Scientist: The target is phosphoserine phosphatase from Schistosoma: MFADWSNIKCVCLDVDSTVCEDEGLDEIAGFLGVTDKVKKITEEAMNGELDITKALEARLSIMNLNLKKLTDFLDNHPVRLTPGVENLVNQFKENGVDVYLVSGGLYPLVNRVAKLLNIPEENVYANKLIFNNEGNTDC

The starting binder is a nanobody: QVQLAESGGGLVQPGGSLRLSCSASGGDFDYIEMGWYRQAPGKQRELVASINRKSSGRTNYADSVKGRFTISRDNVEKRVYLEMNNLKPEDTAVYYCNADDLTRQYWGQGTQVTVSS

Co-folded model of the target and the binder:
Amino acid sequence: MFADWSNIKCVCLDVDSTVCEDEGLDEIAGFLGVTDKVKKITEEAMNGELDITKALEARLSIMNLNLKKLTDFLDNHPVRLTPGVENLVNQFKENGVDVYLVSGGLYPLVNRVAKLLNIPEENVYANKLIFNNEGNTDC
Amino acid sequence: QVQLAESGGGLVQPGGSLRLSCSASGGDFDYIEMGWYRQAPGKQRELVASINRKSSGRTNYADSVKGRFTISRDNVEKRVYLEMNNLKPEDTAVYYCNADDLTRQYWGQGTQVTVSS
């Protein structure tokens, strides 16, 4: 039985461990020296002991991210695309299929991937941080 | 809110040079990654060059422009420049200034560069 690929209008791709080889929040936790605390919260969410939204909030609280910490991480940790994913995305685009990135991770991490893959920002869905006047997160 | 204004586009002969300029207002320029993208008729917008925020200043170039184009930033005047040398007909496109403040991207209106005899 043949599938008619000409009818596909869009595709949604997950980023962490799918389009990229790494888990973005875990990489930040390693950079900040809080890997064990962050991993424990991730395990609690996977065990059903903590919902996904509260798990994200708890991890962000432990990391105490500010603008400087985030930019330092981004400057020192390049994107590592999963081999072959760039060609796959290009094939979708050449066939008129709109590509979306959907992630539970942080927007700056996902947006870097979108730029490498030439995916427009309106097709990117991720969590955005809000920084106060001193560059600290409010959420 | 970041607002961008480009200038410096025009018509030039093959082998010629142009300098694009983009002024940025609003936001904290020191923490903004700046870049130039271009879009030729019938093609997708593509990255030409980018320059990281003030603390890093790291640049990145598309393979097609390496050695011919240079991006730079003036953090006092809050401007980014693209020096384009040895221009080729395939460089013909609308060039857009881009700013990325870690929460969203901002785009200028674009400036036309045409390389033709």

How does it sit?

Colleague: Its binding loops, the CDRs, lie against a largely helical surface. From CDR1, Tyr31 rests on target Leu67 and Glu33 forms a salt bridge with Lys115. CDR2 gathers around target Asp75, while CDR3 reaches Pro108, Asn111, Lys115, Glu121 and Lys128. Numbering is sequential along each chain rather than by an antibody scheme. All structures and binding outcomes here are computed, not measured.

Scientist: In the first trial, what does the CDR3 substitution D100F do to the strength of the complex?

Colleague: It is predicted to weaken it. Binder Asp100 hydrogen-bonds to target Asn111 and pairs with Lys115. Phenylalanine can do neither, and the variant has no reliable placement. The parent sequence, our best so far, remains the starting design.

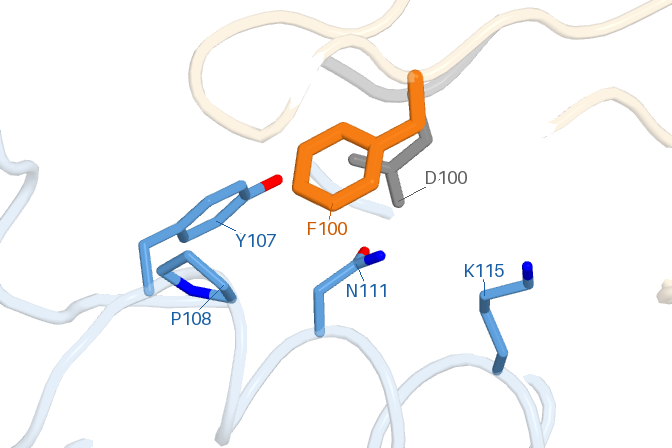
D100F near target Tyr107, Pro108, Asn111 and Lys115, with the old side chain gray, the new one orange and target residues blue. In every panel, a dashed line is a polar contact in that particular model; a bond that most other predictions lack is treated as absent in the text.

Scientist: Does D100W, with R58V in CDR2, weaken the interaction?

Colleague: Yes, the predicted interaction weakens. Besides giving up Asp100's polar partners, the binder loses the side chain of Arg58, which hydrogen-bonds to the backbone of target Asp75. The docking is uncertain, and neither substitution can be singled out.

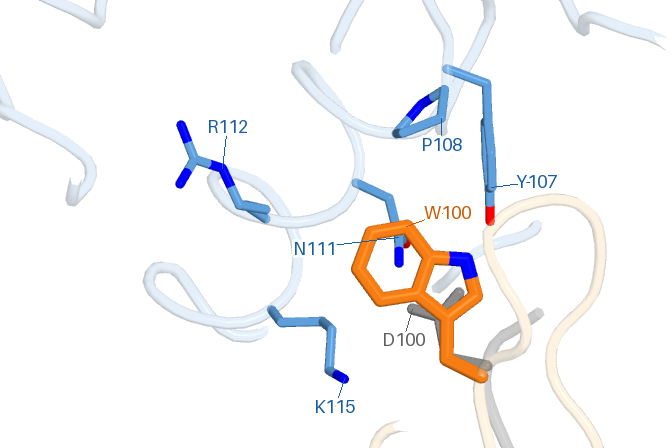
D100W beside target Tyr107, Pro108, Asn111, Arg112 and Lys115.

Scientist: Can you tell me whether T103R and Q105D, both in CDR3, improve affinity?

Colleague: No, expected affinity drops sharply. In the parent sequence, Thr103 makes a backbone hydrogen bond with target Lys128, and Gln105 engages Asn111 and Glu121. Arginine near that lysine could be repelled, but without a dependable structure that is conjecture.

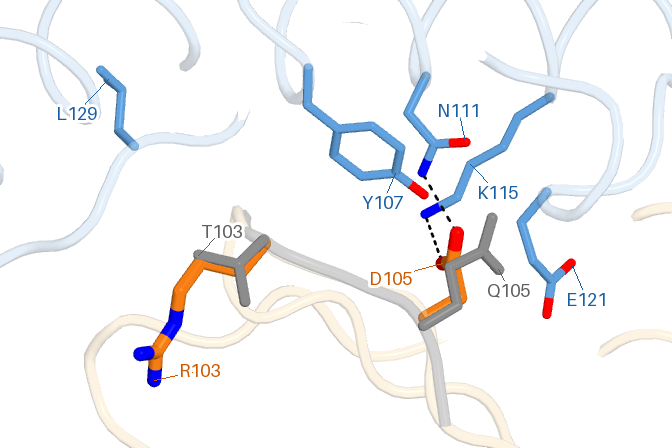
T103R and Q105D with target Tyr107, Asn111, Lys115, Glu121 and Leu129.

Scientist: Hypothetically, would R58I with R104F in CDR3 make binding worse or better?

Colleague: Better, by prediction, and this becomes the parent sequence. Neither new side chain does much directly: Ile58 has no consistent partner, and Phe104 grazes target Lys128 where arginine grazed Tyr107 and Glu121. Binder residues 52 and 58 lose their hydrogen bonds to Asp75, but Thr103 now leans on Lys128 and bonds to the Leu129 backbone. CDR3 may be better seated, though the credit belongs to the pair.

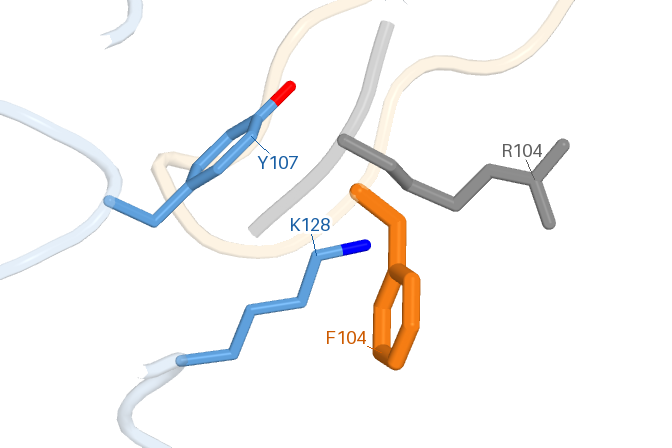
R104F beside target Tyr107 and Lys128.

Scientist: What does D100E do to the strength of the complex?

Colleague: It weakens the modelled complex. Glutamate keeps aspartate's links to target Asn111 and Lys115. Elsewhere, binder Leu102 gains contact with Leu67, while framework Trp107 loses a hydrogen bond to Glu121. The longer side chain may shift the loop, but the contacts give no clear explanation.

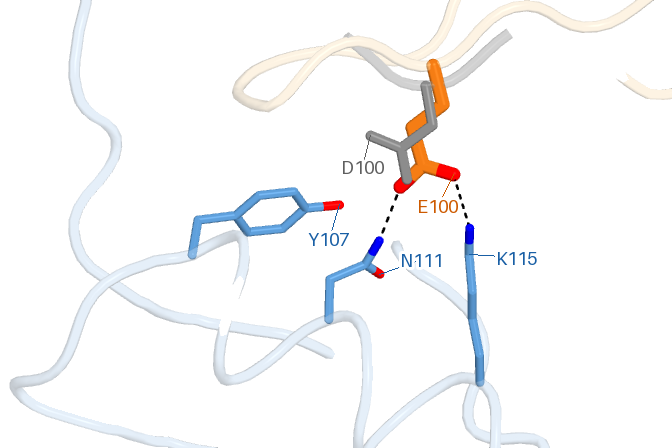
D100E with target Tyr107, Asn111 and Lys115.

Scientist: Do L102D and T103D, neighbors in CDR3, weaken the interaction?

Colleague: Yes, severely in the prediction, and no credible arrangement emerges. Binder Leu102 normally lies against target Leu74 and Pro108, with Thr103 at Lys128 and Leu129. Burying carboxylates against such a greasy patch would probably cost them their water with little in return.

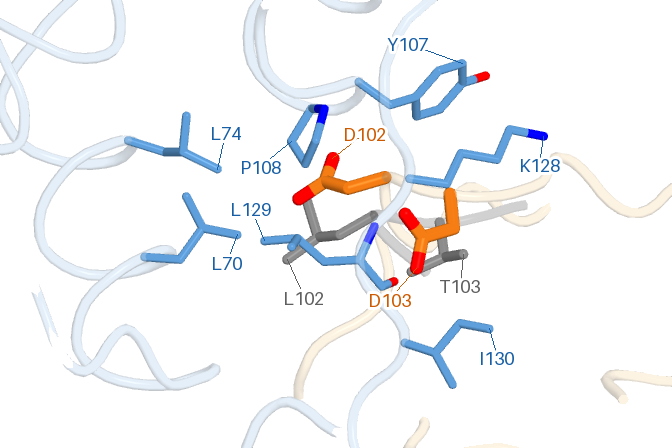
L102D and T103D, laid onto the earlier design's pose, near target Leu74, Pro108, Lys128 and Leu129.

Scientist: Does T103D with Q105E improve affinity?

Colleague: No, computed affinity falls steeply, and the binder's position becomes unclear. The pair replaces Thr103, with its hold on target Lys128 and Leu129, and Gln105, which hydrogen-bonds to Asn111 and Glu121. Glutamate lacks glutamine's hydrogen-bond donor, which may matter, but either substitution could be responsible.

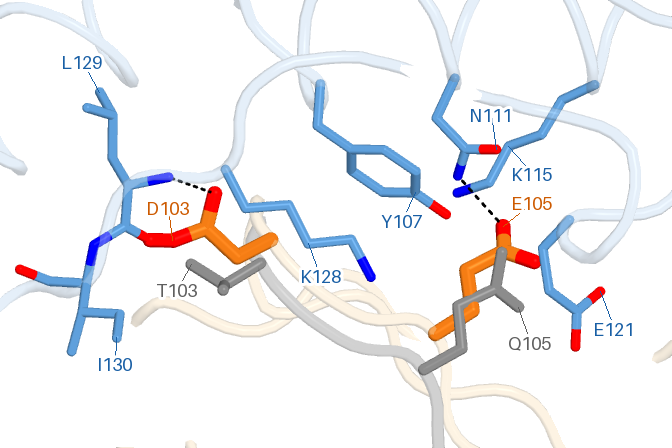
T103D and Q105E among target Asn111, Lys115, Glu121, Lys128 and Leu129.

Scientist: Would S55A in CDR2 make binding worse or better?

Colleague: Neither, according to the prediction, so the parent sequence stays. Binder Ser55 hydrogen-bonds to target Asp75, which alanine only brushes. Binder Asn52 regains its own bond to Asp75, perhaps compensating for the missing hydroxyl.

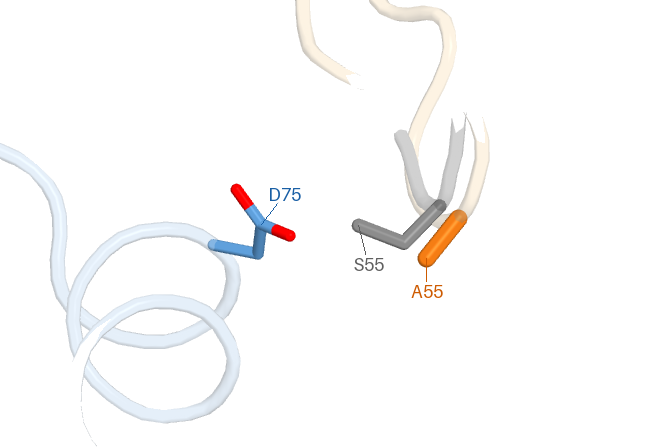
S55A next to target Asp75.

Scientist: What do S55T and F104V do to the strength of the complex?

Colleague: They are expected to weaken it greatly, leaving no trustworthy binding geometry. Threonine keeps the hydroxyl that Ser55 offers target Asp75, and binder Phe104 hardly meets Lys128, so the old contacts explain little. Both new side chains branch near the backbone and might disturb their loops.

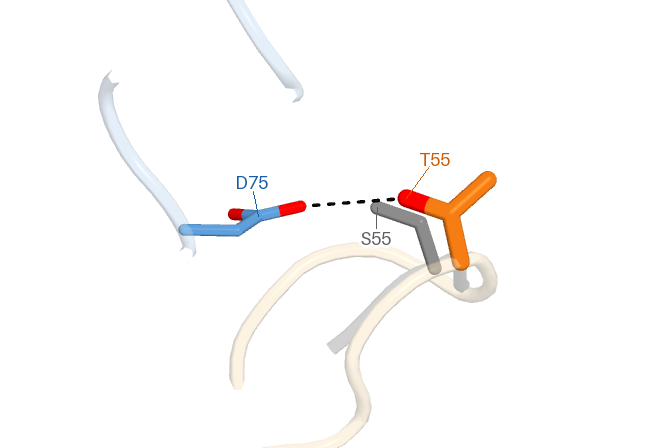
S55T next to target Asp75.

Scientist: Do R53V and S56T, both in CDR2, weaken the interaction?

Colleague: Yes, the predicted loss is large. Binder Arg53 lies along target Thr71 and Leu74 and forms a salt bridge with Asp75, which Ser56 just skims. Valine has no polar group for that acid, a possible cause, though this double variant cannot be placed with confidence.

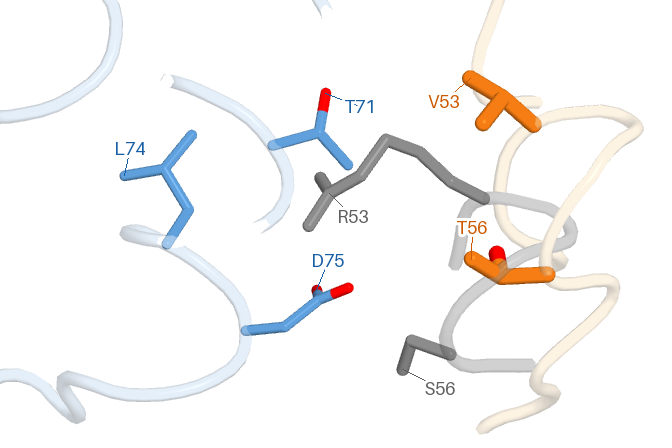
R53V and S56T facing target Thr71, Leu74 and Asp75.

Scientist: Tell me whether D100F improves affinity in the current parent sequence.

Colleague: Yes, predicted affinity improves, and the substitution is carried forward. Binder residue 100 trades its bonds to target Asn111 and Lys115 for ring packing against Tyr107, Pro108 and Asn111. Binder Leu102 reaches Leu67 and framework Arg45 pairs with Glu122, although Thr103 loses its backbone bond to Lys128. The same substitution fared worse in the starting design, so the ring apparently suits this patch only in the setting created by R58I and R104F.

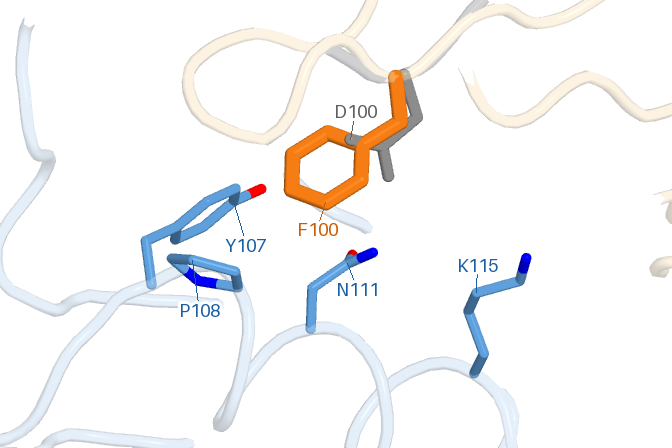
D100F with target Tyr107, Pro108, Asn111 and Lys115.

Scientist: Would Q105D alone make binding worse or better?

Colleague: Worse, as modelled. Binder Asp105 keeps glutamine's hydrogen bond to target Asn111 and adds a salt bridge with Lys115. However, it puts a negative charge beside Glu121, where glutamine packed, and binder Arg45 parts from Glu122. In this setting those costs seem to outweigh the new bridge.

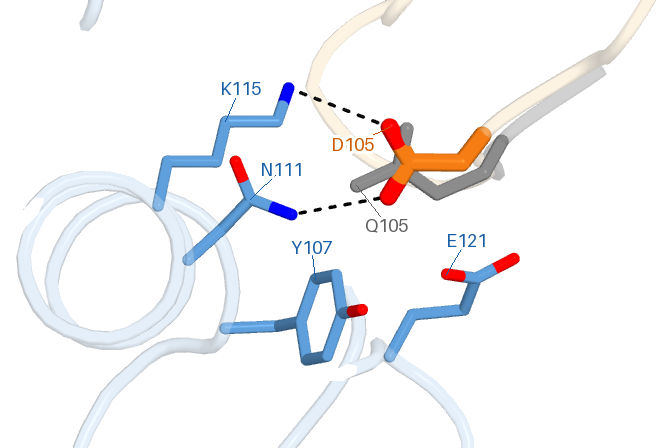
Q105D with target Tyr107, Asn111, Lys115 and Glu121.

Scientist: What do E33D in CDR1 and R53W do to the strength of the complex?

Colleague: They weaken it considerably in the prediction. The shorter Asp33 fails to keep Glu33's salt bridge with target Lys115. Binder Trp53 covers Thr71, Leu74 and Asp75 but lacks arginine's charge, and Ser55 also lets go of Asp75. Extra bulk apparently does not make up for the combined polar losses.

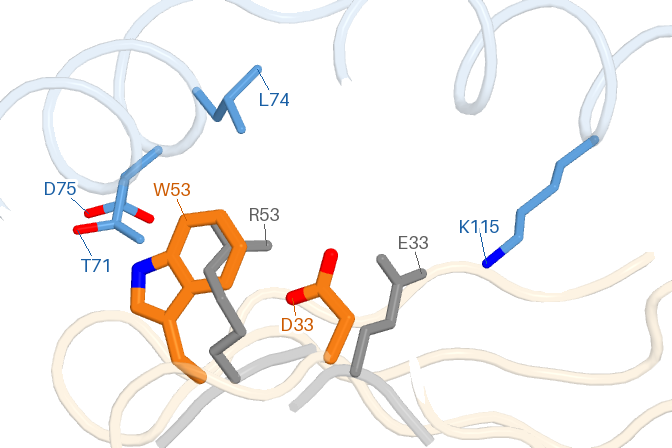
E33D and R53W with target Thr71, Leu74, Asp75 and Lys115.

Scientist: Do E33Q and Q105N weaken the interaction?

Colleague: Yes, the computed interaction is far weaker, with no convincing fit. Binder Gln33 lacks the charge that paired with target Lys115, and Asn105 has less reach than the glutamine that met Asn111 and Glu121. Their separate effects are unknown.

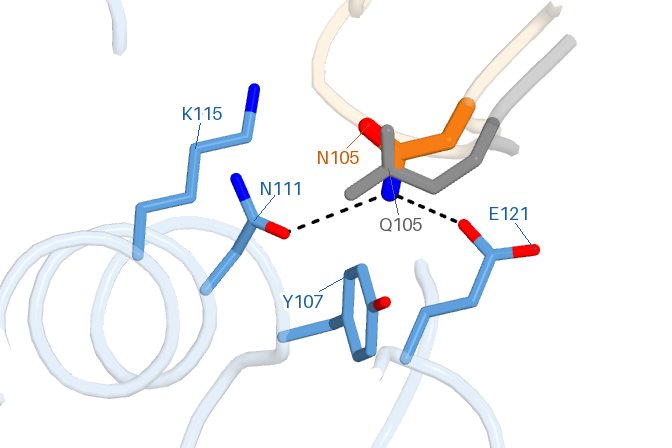
Q105N near target Tyr107, Asn111, Lys115 and Glu121.

Scientist: Does Y31L in CDR1, together with T103W, improve affinity?

Colleague: No, expected affinity drops a long way. Binder Tyr31 rests on target Leu67 and Thr71, and Thr103 tucks against Lys128 while bonding to the Leu129 backbone. Leucine offers less surface and tryptophan may crowd the site, but the structure is too uncertain to tell.

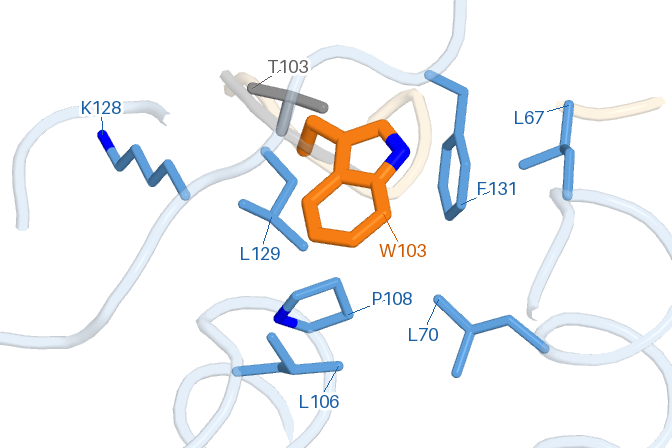
T103W near target Leu67, Pro108, Lys128, Leu129 and Phe131.

Scientist: Would Y31R with R53V make binding worse or better?

Colleague: Much worse, by prediction. Binder Arg31 keeps target Leu67 but loses Thr71, while Val53 keeps Thr71 but loses Leu74 and the Asp75 salt bridge. Binder Ser55 and Arg45 lose their polar links too. New contacts from binder Leu47, Asn52 and Lys54 apparently cannot compensate.

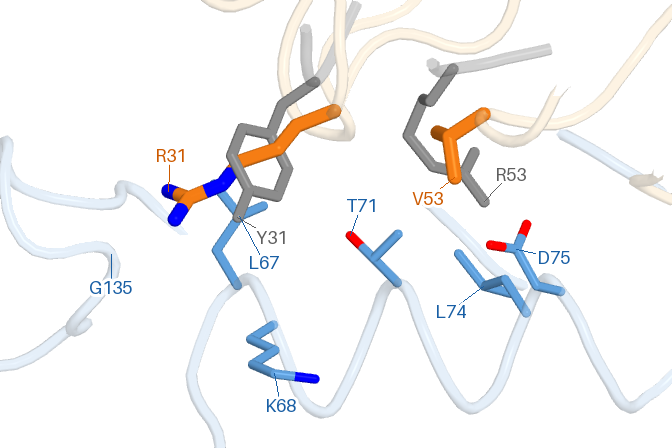
Y31R and R53V with target Leu67, Lys68, Thr71, Leu74 and Asp75.

Scientist: What do R53S and Q105D do to the strength of the complex?

Colleague: They strengthen the predicted complex, and both are kept. Binder Ser53 replaces arginine's packing and salt bridge with a hydrogen bond to target Asp75. Binder Asp105 holds Asn111, pairs with Lys115 and packs against Glu121 despite their like charges. Binder Tyr31 gains Lys68, and framework Tyr37 and Gln44 gain Lys115 and Asn118, while Glu33, Arg45 and Ser55 lose their polar links. Since Q105D alone was unfavorable, I infer that the small serine lets the binder settle into a position that suits the aspartate. R53S alone is untested.

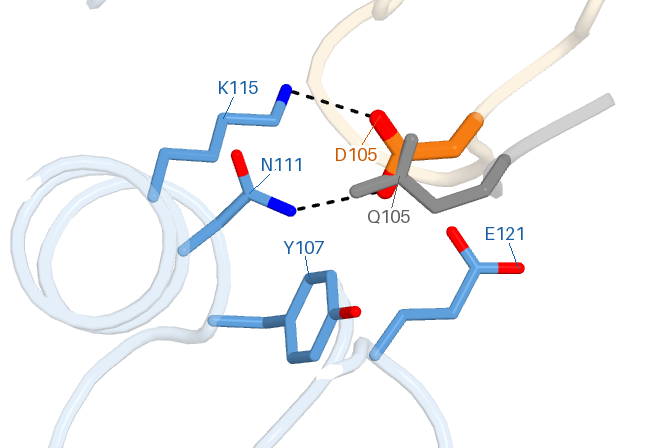
Q105D with target Tyr107, Asn111, Lys115 and Glu121.

Scientist: Which design is best overall?

Colleague: The one carrying R53S, R58I, D100F, R104F and Q105D: QVQLAESGGGLVQPGGSLRLSCSASGGDFDYIEMGWYRQAPGKQRELVASINSKSSGITNYADSVKGRFTISRDNVEKRVYLEMNNLKPEDTAVYYCNAFDLTFDYWGQGTQVTVSS

It is predicted to bind far better than the starting design, though its modelled interface is only moderately certain.

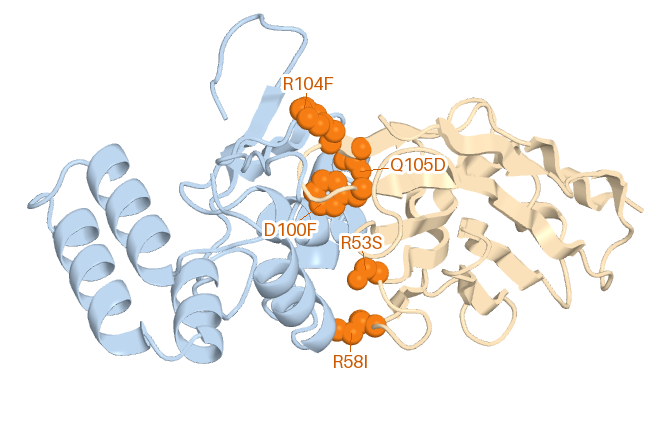
The whole final complex, with the target pale blue, the binder pale orange and side chains that differ from the start as orange spheres.

Scientist: So what does this target want from a binder?

Colleague: The predictions favor nonpolar packing flanked by polar contacts. Binder Phe100 covers target Tyr107 and Pro108, Leu102 meets Leu67, Leu70, Leu74 and Pro108, and Tyr31 lies along Leu67, Lys68 and Thr71. Binder Thr103 bonds to the Leu129 backbone, Ile58 ends up against the stretch from Asp75 to Pro78, and the framework adds contacts around Lys115, Leu116 and Asn118.

Target Asp75 favors hydrogen-bond donors or positive charge, finally supplied by binder Ser53 and Lys54. Target Lys115 has an acidic partner in the final design, Asp105, but that substitution helps only alongside Ser53, just as Phe100 helps only after R58I and R104F.

The predictions discourage acids at binder positions 102 and 103, bulky residues at 103, replacing Tyr31, and valine or tryptophan at 53. Those warnings all come from paired substitutions, so each is tentative.